The starting design was a 63-residue minibinder aimed at a DUF3828 domain-containing protein from Chitinivorax. All structures and outcomes here came from computational prediction, and none was measured in a lab.

Target sequence: MKFTIGGLILLALASLAQANNYEKRVAYYQTLEGMPEYMPTCMAVVDDVISKSKPYDRVGYVDSDQKDVPSYQSASIVPFNQSFSRIKPRKVDKLVTFKAIARKRQQGTQWAALEIRCGLKDGRAIAIDYRETGVLPPAMQ

Starting binder: MKKKDLERYKEVDEKGNVYEVIIDKKNGIYLYIDKKNGILYFKTDKGKTIKVKLYKDDFEKIL

In silico complex, binder last:
Amino acid sequence: MKFTIGGLILLALASLAQANNYEKRVAYYQTLEGMPEYMPTCMAVVDDVISKSKPYDRVGYVDSDQKDVPSYQSASIVPFNQSFSRIKPRKVDKLVTFKAIARKRQQGTQWAALEIRCGLKDGRAIAIDYRETGVLPPAMQ
Amino acid sequence: MKKKDLERYKEVDEKGNVYEVIIDKKNGIYLYIDKKNGILYFKTDKGKTIKVKLYKDDFEKIL
């Protein structure tokens, strides 16, 4: 049986493409005003997790209005020494909690409000959990 | 069916900025898309507007 170099290159290219997308997203989020230094890694990983979920296809963050701070500025961070990821438990050293919104796949103008937990290890987001806390069809408010 | 009920067009503001606009008349929702700045504006019939930040390249697939 012959192993093709193309197979190894494809696996390496897929890994590089994933790292490149993560790095691009982190760099973008770092440019936003008032961004906590621990948030860009969380936001980049949450973007990936949500894009692969069944109910949602993307995540957004309320940037501001006249009375509220942007959701990514109001995140909390605490020491945390437990595993919490459902798919692959991972021990983390910090827990970041923040709010976001996620677009529903089947209803392109409807978004859900989410509370997100992001577990850091040595400053890198490695564990994500979320729960839906509401629905945002503005006409229903 | 829900995507089929949406209207899409472009608007230009007083400064010449171009927005892609998506209208959901059934729910009274207006989405203004500023791809250059990565901002989605949620607007309703009551005039409330919510600004939403997305990653700049995630706008290519918004309805």
């Amino acid at each position: 049986m012959k192993f093709t170099i193309g197979g190894l290159i494809l696996l390496a290219l897929a890994s590089l493409a994933q790292a490149n997308n993560y790095e691009k997203r982190v760099a973008y989020y770092q440019t936003l005003e008032g961004m906590p230094e621990y948030m860009p890694t969380c936001m980049a990983v949450v973007d990936d997790v949500i894009s692969k979920s069944k109910p949602y296809d993307r995540v957004g963050y309320v940037d501001s209005d006249q009375k509220d701070v942007p959701s990514y500025q109001s995140a909390s961070i605490v020491p945390f020494n437990q595993s919490f990821s459902r798919i692959k438990p991972r021990k983390v050293d910090k827990l970041v909690t923040f709010k976001a919104i996620a677009r529903k796949r089947q209803q392109g103008t409807q978004w859900a409000a989410l509370e997100i937990r992001c577990g850091l290890k040595d400053g890198r987001a490695i564990a994500i959990d979320y729960r839906e806390t509401g629905v945002l069809p503005p006409a229903m408010q | 069916m829900k995507k089929k009920d949406l209207e899409r067009y472009k608007e230009v503001d007083e400064k010449g900025n171009v927005y892609e606009v998506i209208i959901d008349k059934k729910n009274g929702i207006y989405l203004y898309i500023d791809k250059k700045n990565g901002i989605l504006y949620f607007k309703t019939d009551k005039g409330k507007t919510i600004k939403v930040k997305l990653y700049k390249d995630d706008f290519e697939k918004i309805l």

The binder's fifth strand lay along a target strand, with K51 and K53 making backbone hydrogen bonds to target D63 and Y61. In the following loop, Y55 rested against target helix residues R25, Y28 and Y29, and D58 formed a salt bridge with target R25. Binder L40, F42 and L54 covered target W111, while D24, I29 and L31 gathered around target T109.

## Round 1

D24E, N27Q and F59N together were predicted to bind more weakly than the starting design, which remained the baseline. The variant could not be placed with confidence. Binder D24 had hydrogen-bonded to target T109, and the longer glutamate may have fitted poorly there. N27 and F59 had made little or no contact.

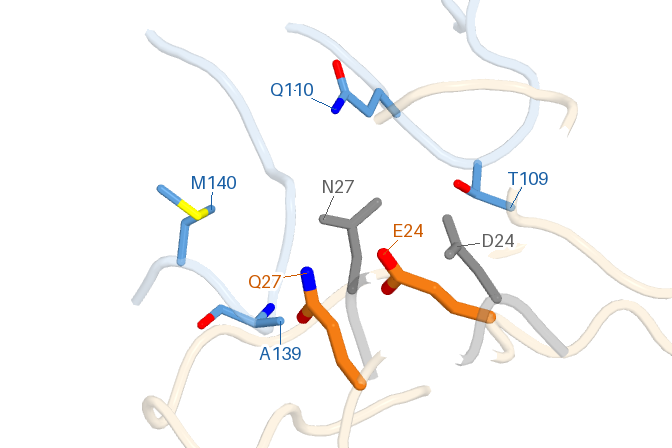
N27Q and D24E, laid onto the earlier pose near target T109, Q110, A139 and M140, with old side chains gray, new ones orange and target residues blue. In every panel, a dashed line is a polar contact in that particular model; the description keeps to bonds found in a majority of the models.

## Round 2

Computationally, the binder carrying Y30T, L31N and K61E bound far more favorably and became the baseline. Position 30 stayed off the target, and N31 touched target T109 as leucine had. E61 gave up a backbone hydrogen bond to target R103 and only grazed target R58, while binder K53 gained contact with target Y28. These modest changes did not explain so large a gain.

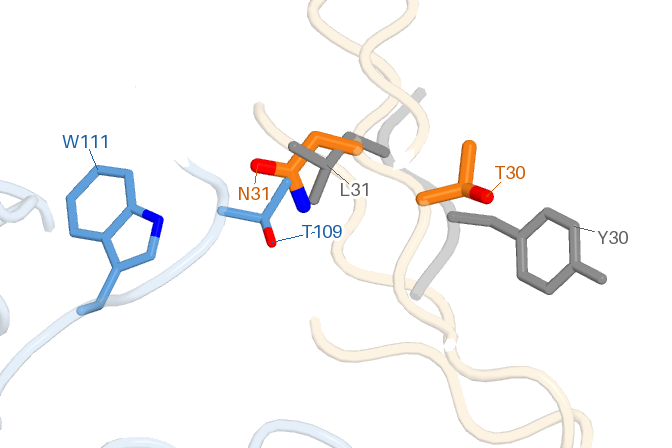
L31N and Y30T beside target T109 and W111.

## Round 3

K53L, E60A and E61K presumably made the binder inferior to the baseline and were dropped. L53 kept the backbone bond to target Y61 but lost lysine's hydrogen bond to target Y28 and its packing against target Y28, L32 and Y72. Binder positions 60 and 61 made little or no contact, so the short, nonpolar leucine was the likeliest cause.

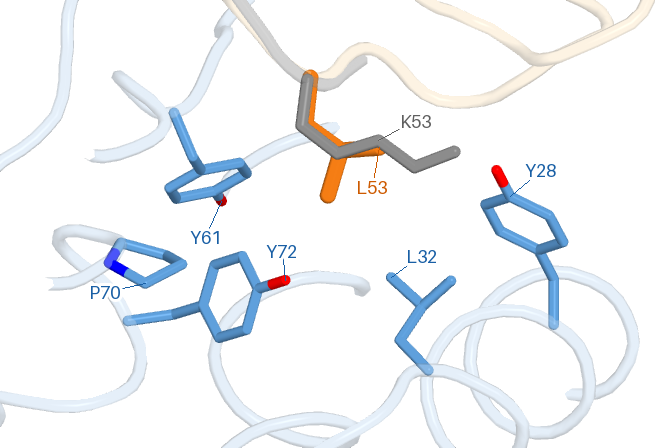
K53L among target Y28, L32, Y61, P70 and Y72.

## Round 4

N31G with I50M was predicted to reduce affinity sharply, and the baseline stood. Binder N31 had touched target T109 and I50 had touched target M140, but the variant had no reliable pose. Glycine may have loosened the binder's third strand, or the longer methionine may have fitted badly.

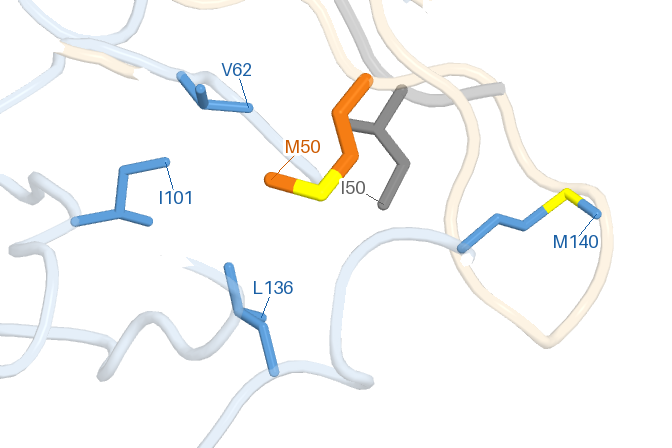
I50M near target V62, I101, L136 and M140.

## Round 5

With F42I, T44N and K53R, predicted binding went up, and all three entered the baseline. R53 kept the backbone bond to target Y61 and left target Y28, L32 and Y72 for a salt bridge with D63, a hydrogen bond to the D68 backbone and contact with P70. Arginine's long reach and multiple hydrogen bond donors plausibly suited this acidic loop. Binder I42 held target W111 but lost L136, and N44 held target M140 but lost A139.

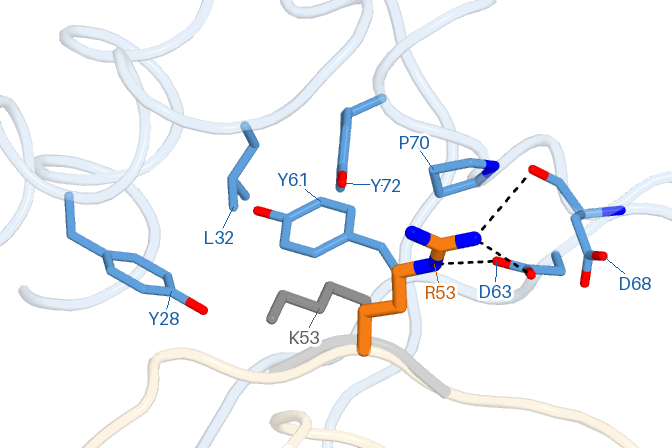
K53R with target Y28, L32, Y61, D63, D68, P70 and Y72.

## Round 6

After K48E and F59A, the modelled affinity was about the same, and neither was kept. Binder K48 had made no steady contact, whereas E48 rested on target A139, as did N44 and I50. Losses between binder N44 and target M140, and binder L54 and target W111, may have offset this. Position 59 stayed off the interface.

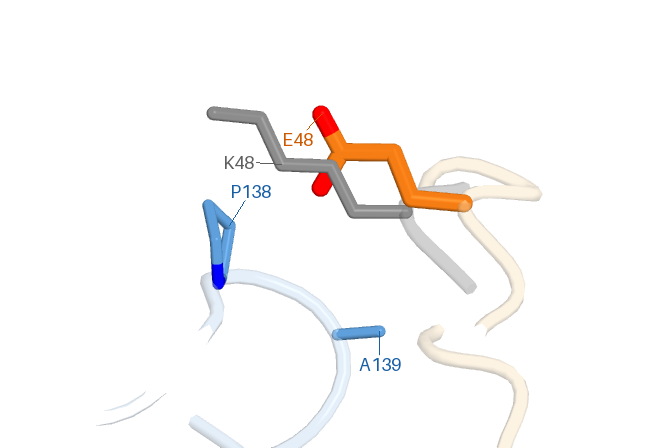
K48E beside target P138 and A139.

## Round 7

G38A, K48E and I62L were computed to be roughly equivalent to the baseline, which stayed. Binder A38 brushed target Y28, and E48 found no lasting partner. L62 lay more firmly against target R58 and R103 than isoleucine had, with no evident net benefit.

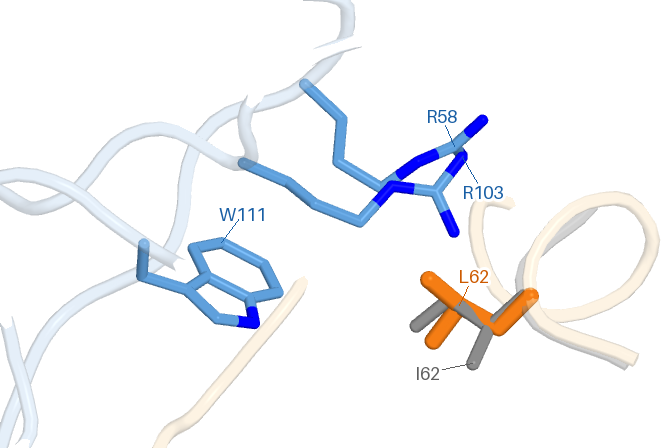
I62L near target R58, R103 and W111.

## Round 8

Computationally, the binder carrying I29V, D45A and R53K compared unfavorably with the baseline and was set aside. K53 touched target L32 and D63 but lacked arginine's salt bridge and its bond to the target D68 backbone. Binder K51 also lost a salt bridge with target D68. This supported arginine at 53, although the smaller V29 also loosened contact with target T109. Position 45 had no steady contact either way.

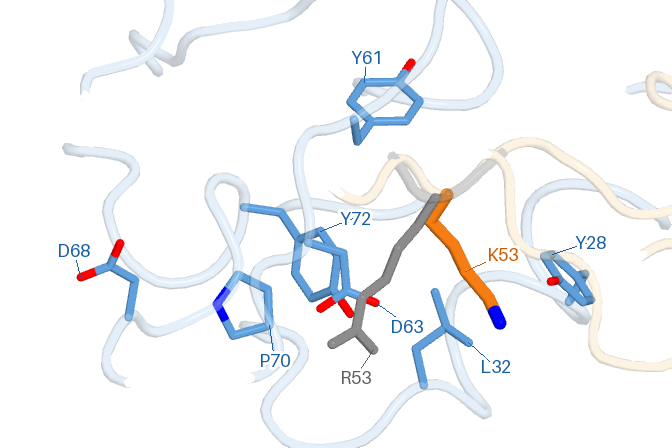
R53K with target Y28, L32, Y61, D63, D68, P70 and Y72.

## Round 9

T49I and I50A presumably made the binder superior, and both joined the baseline. I50 had only skimmed target V62 and L136, whereas A50 sat against target A139 and M140, and I49 now brushed A139. Binder K48 gained a hydrogen bond to the target P138 backbone and contact with A139, and R53 reached target Y72. The small alanine may have let the strand settle closer to this short target helix, outweighing contacts lost by binder N44 and L54.

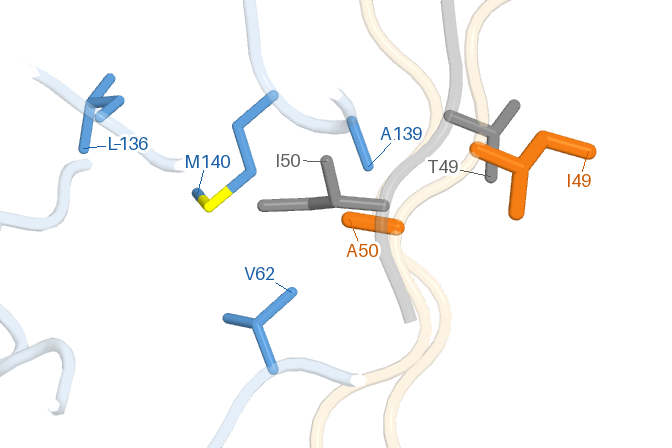
I50A and T49I near target V62, L136, A139 and M140.

## Round 10

N27H, G28K and K48E were predicted to reduce affinity and were not kept. Binder H27 gained a hydrogen bond to target Q110, and K28 stayed clear of the target. E48 lost lysine's hold on target P138 and A139, and binder A50 also lost A139. Glutamate cannot donate a hydrogen bond to a backbone carbonyl, which may have mattered now that position 48 had that role.

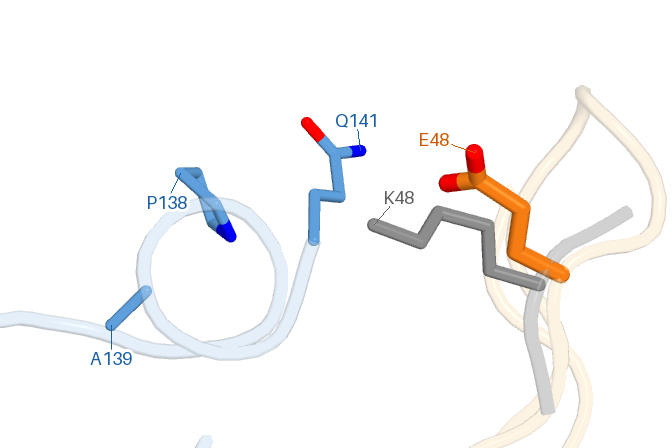
K48E near target P138, A139 and Q141.

## Round 11

With L40M, K48E and I62L, predicted binding went down, leaving the baseline in place. Binder M40 covered target W111 as leucine had, and L62 leaned on target R58 and R103. The bond from position 48 to target P138 disappeared again, as did binder A50's contact with target A139, pointing to a weakened grip on that helix.

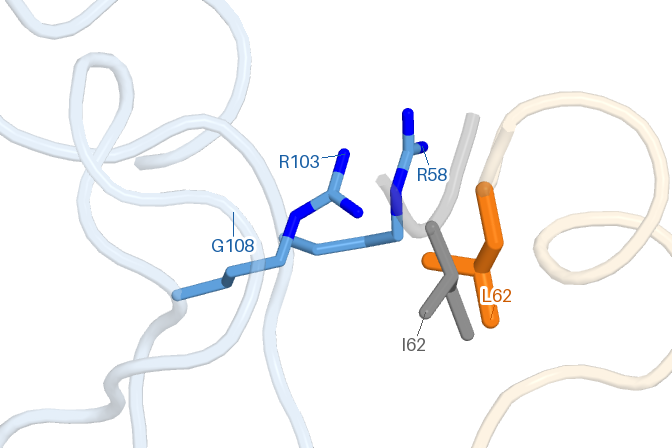
I62L near target R58, R103 and G108.

## Round 12

After K46R, I49T and K51F, the modelled affinity was much lower, and the variant was discarded. F51 kept the backbone bond to target D63, but its uncharged ring could not replace lysine's salt bridges with target D63 and D68, a likely source of the drop. Binder R46 and T49 touched the target only lightly. The pose shifted, separating binder I29 from target T109, K48 from target P138 and A50 from target A139.

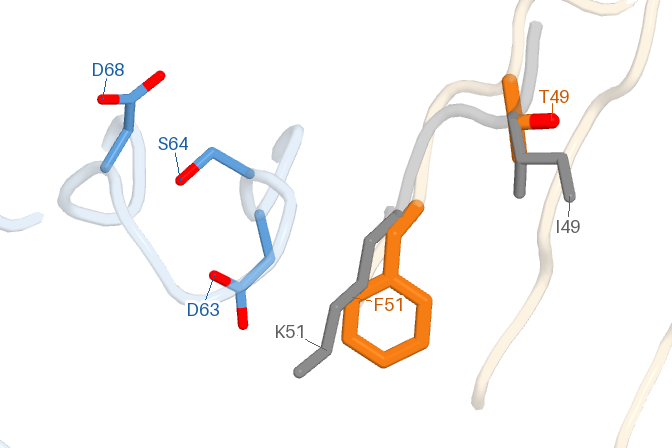
K51F and I49T with target D63, S64 and D68.

## Round 13

V52L, Y55I and I62Y were computed to be weaker than the baseline and were dropped. Binder L52 kept target I101 but traded G60 for V62 and W111, and Y62 lay against target R58 and R103. I55 lost target Y29, while binder K56 lost target Y28 and D58 lost its backbone bond to target R58. Removing the broad tyrosine ring may have unseated this loop.

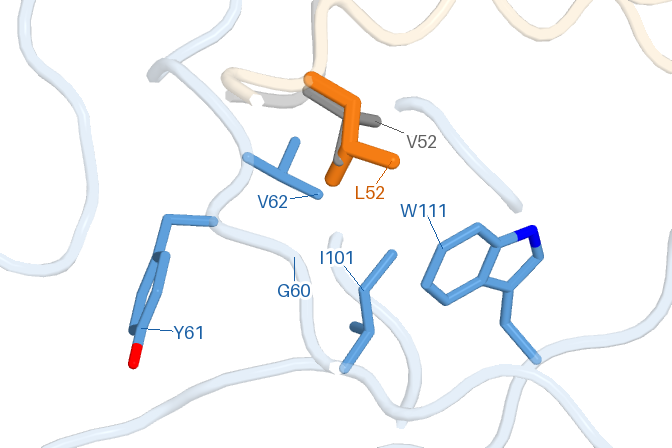
V52L among target G60, Y61, V62, I101 and W111.

## Round 14

Computationally, the binder carrying K48E and I62L bound far less favorably, so the baseline held. E48 only grazed target P138 and Q141, binder A50 lost target A139, and L62 rested on target R103. Both mutations had been part of a neutral variant in round 7, before K48 bonded to target P138, so losing that bond was a plausible cause. The contacts did not explain why round 11, with L40M added, fared less badly.

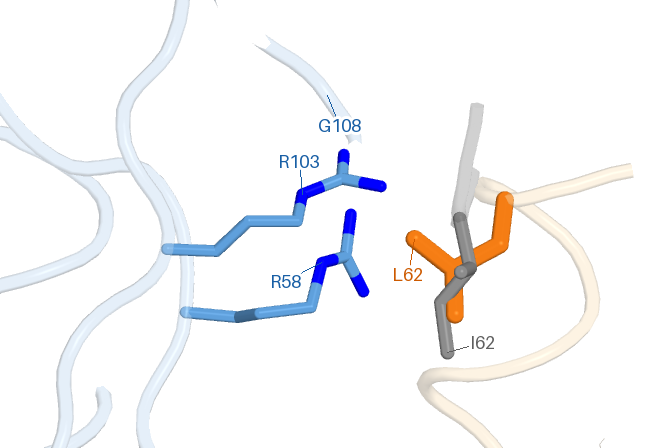
I62L beside target R58, R103 and G108.

## Round 15

A50V, Y55V and D58L presumably made the binder inferior and were not carried forward. V55 retained only target Y29, losing R25 and Y28, and L58 could not form the salt bridge with target R25. Binder V50 added contact with target P137, while N44 replaced K48 in bonding to the target P138 backbone. The losses around target R25 probably contributed.

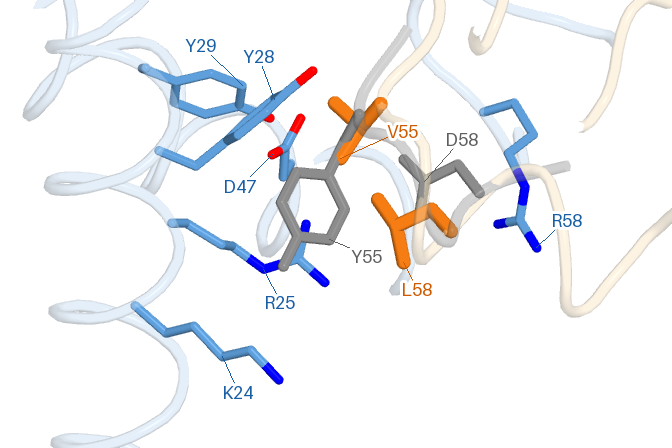
Y55V and D58L with target K24, R25, Y28, Y29, D47 and R58.

## Round 16

A50I, R53Y and Y55F were predicted to reduce affinity greatly, and the baseline was retained. No dependable pose emerged. The mutations restored bulk where A50 had met target A139 and M140, removed the charge that paired with target D63, and took the hydroxyl from the ring facing target R25, Y28 and Y29. Their effects could not be separated.

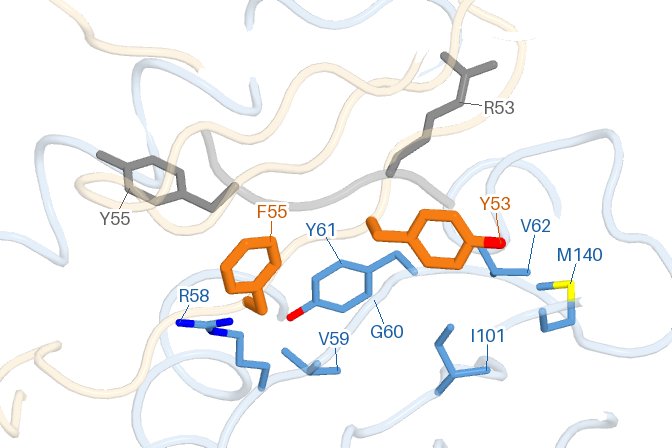
R53Y and Y55F with target R58, V59, G60, Y61, V62, I101 and M140.

## The resulting design

The best design came from round 9 and carried Y30T, L31N, F42I, T44N, T49I, I50A, K53R and K61E. It had a confidently modelled interface and was predicted to bind far better than the start.

Final binder: MKKKDLERYKEVDEKGNVYEVIIDKKNGITNYIDKKNGILYIKNDKGKIAKVRLYKDDFEEIL

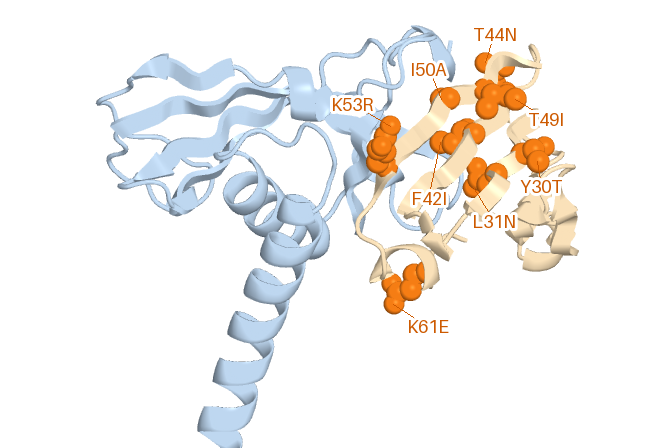
The final complex, with the target pale blue, the binder pale orange and side chains that differ from the start as orange spheres.

## What the target wanted

Mutations always came in groups, so preferences at single positions were inferences. The predictions favored a binder strand paired with target Y61 and D63, with lysine at 51 and arginine at 53 facing the acidic D63 and D68. They favored a small residue at binder position 50 against target A139 and M140 and, alongside it, lysine at 48 to bond with the target P138 backbone.

The favored design also kept Y55 against the target's R25, Y28 and Y29, and D58 paired with target R25. Hydrophobic binder residues supplied the packing, with V52 on target G60 and I101, and L40 and I42 on target W111. Binder D24 and I29 held target T109.

The predictions argued against removing the positive charge at binder position 51 or 53, enlarging A50, replacing Y55 with an aliphatic residue, or introducing glutamate at 48 once lysine had engaged the target. Extra packing at position 62 brought no predicted gain in any combination tried.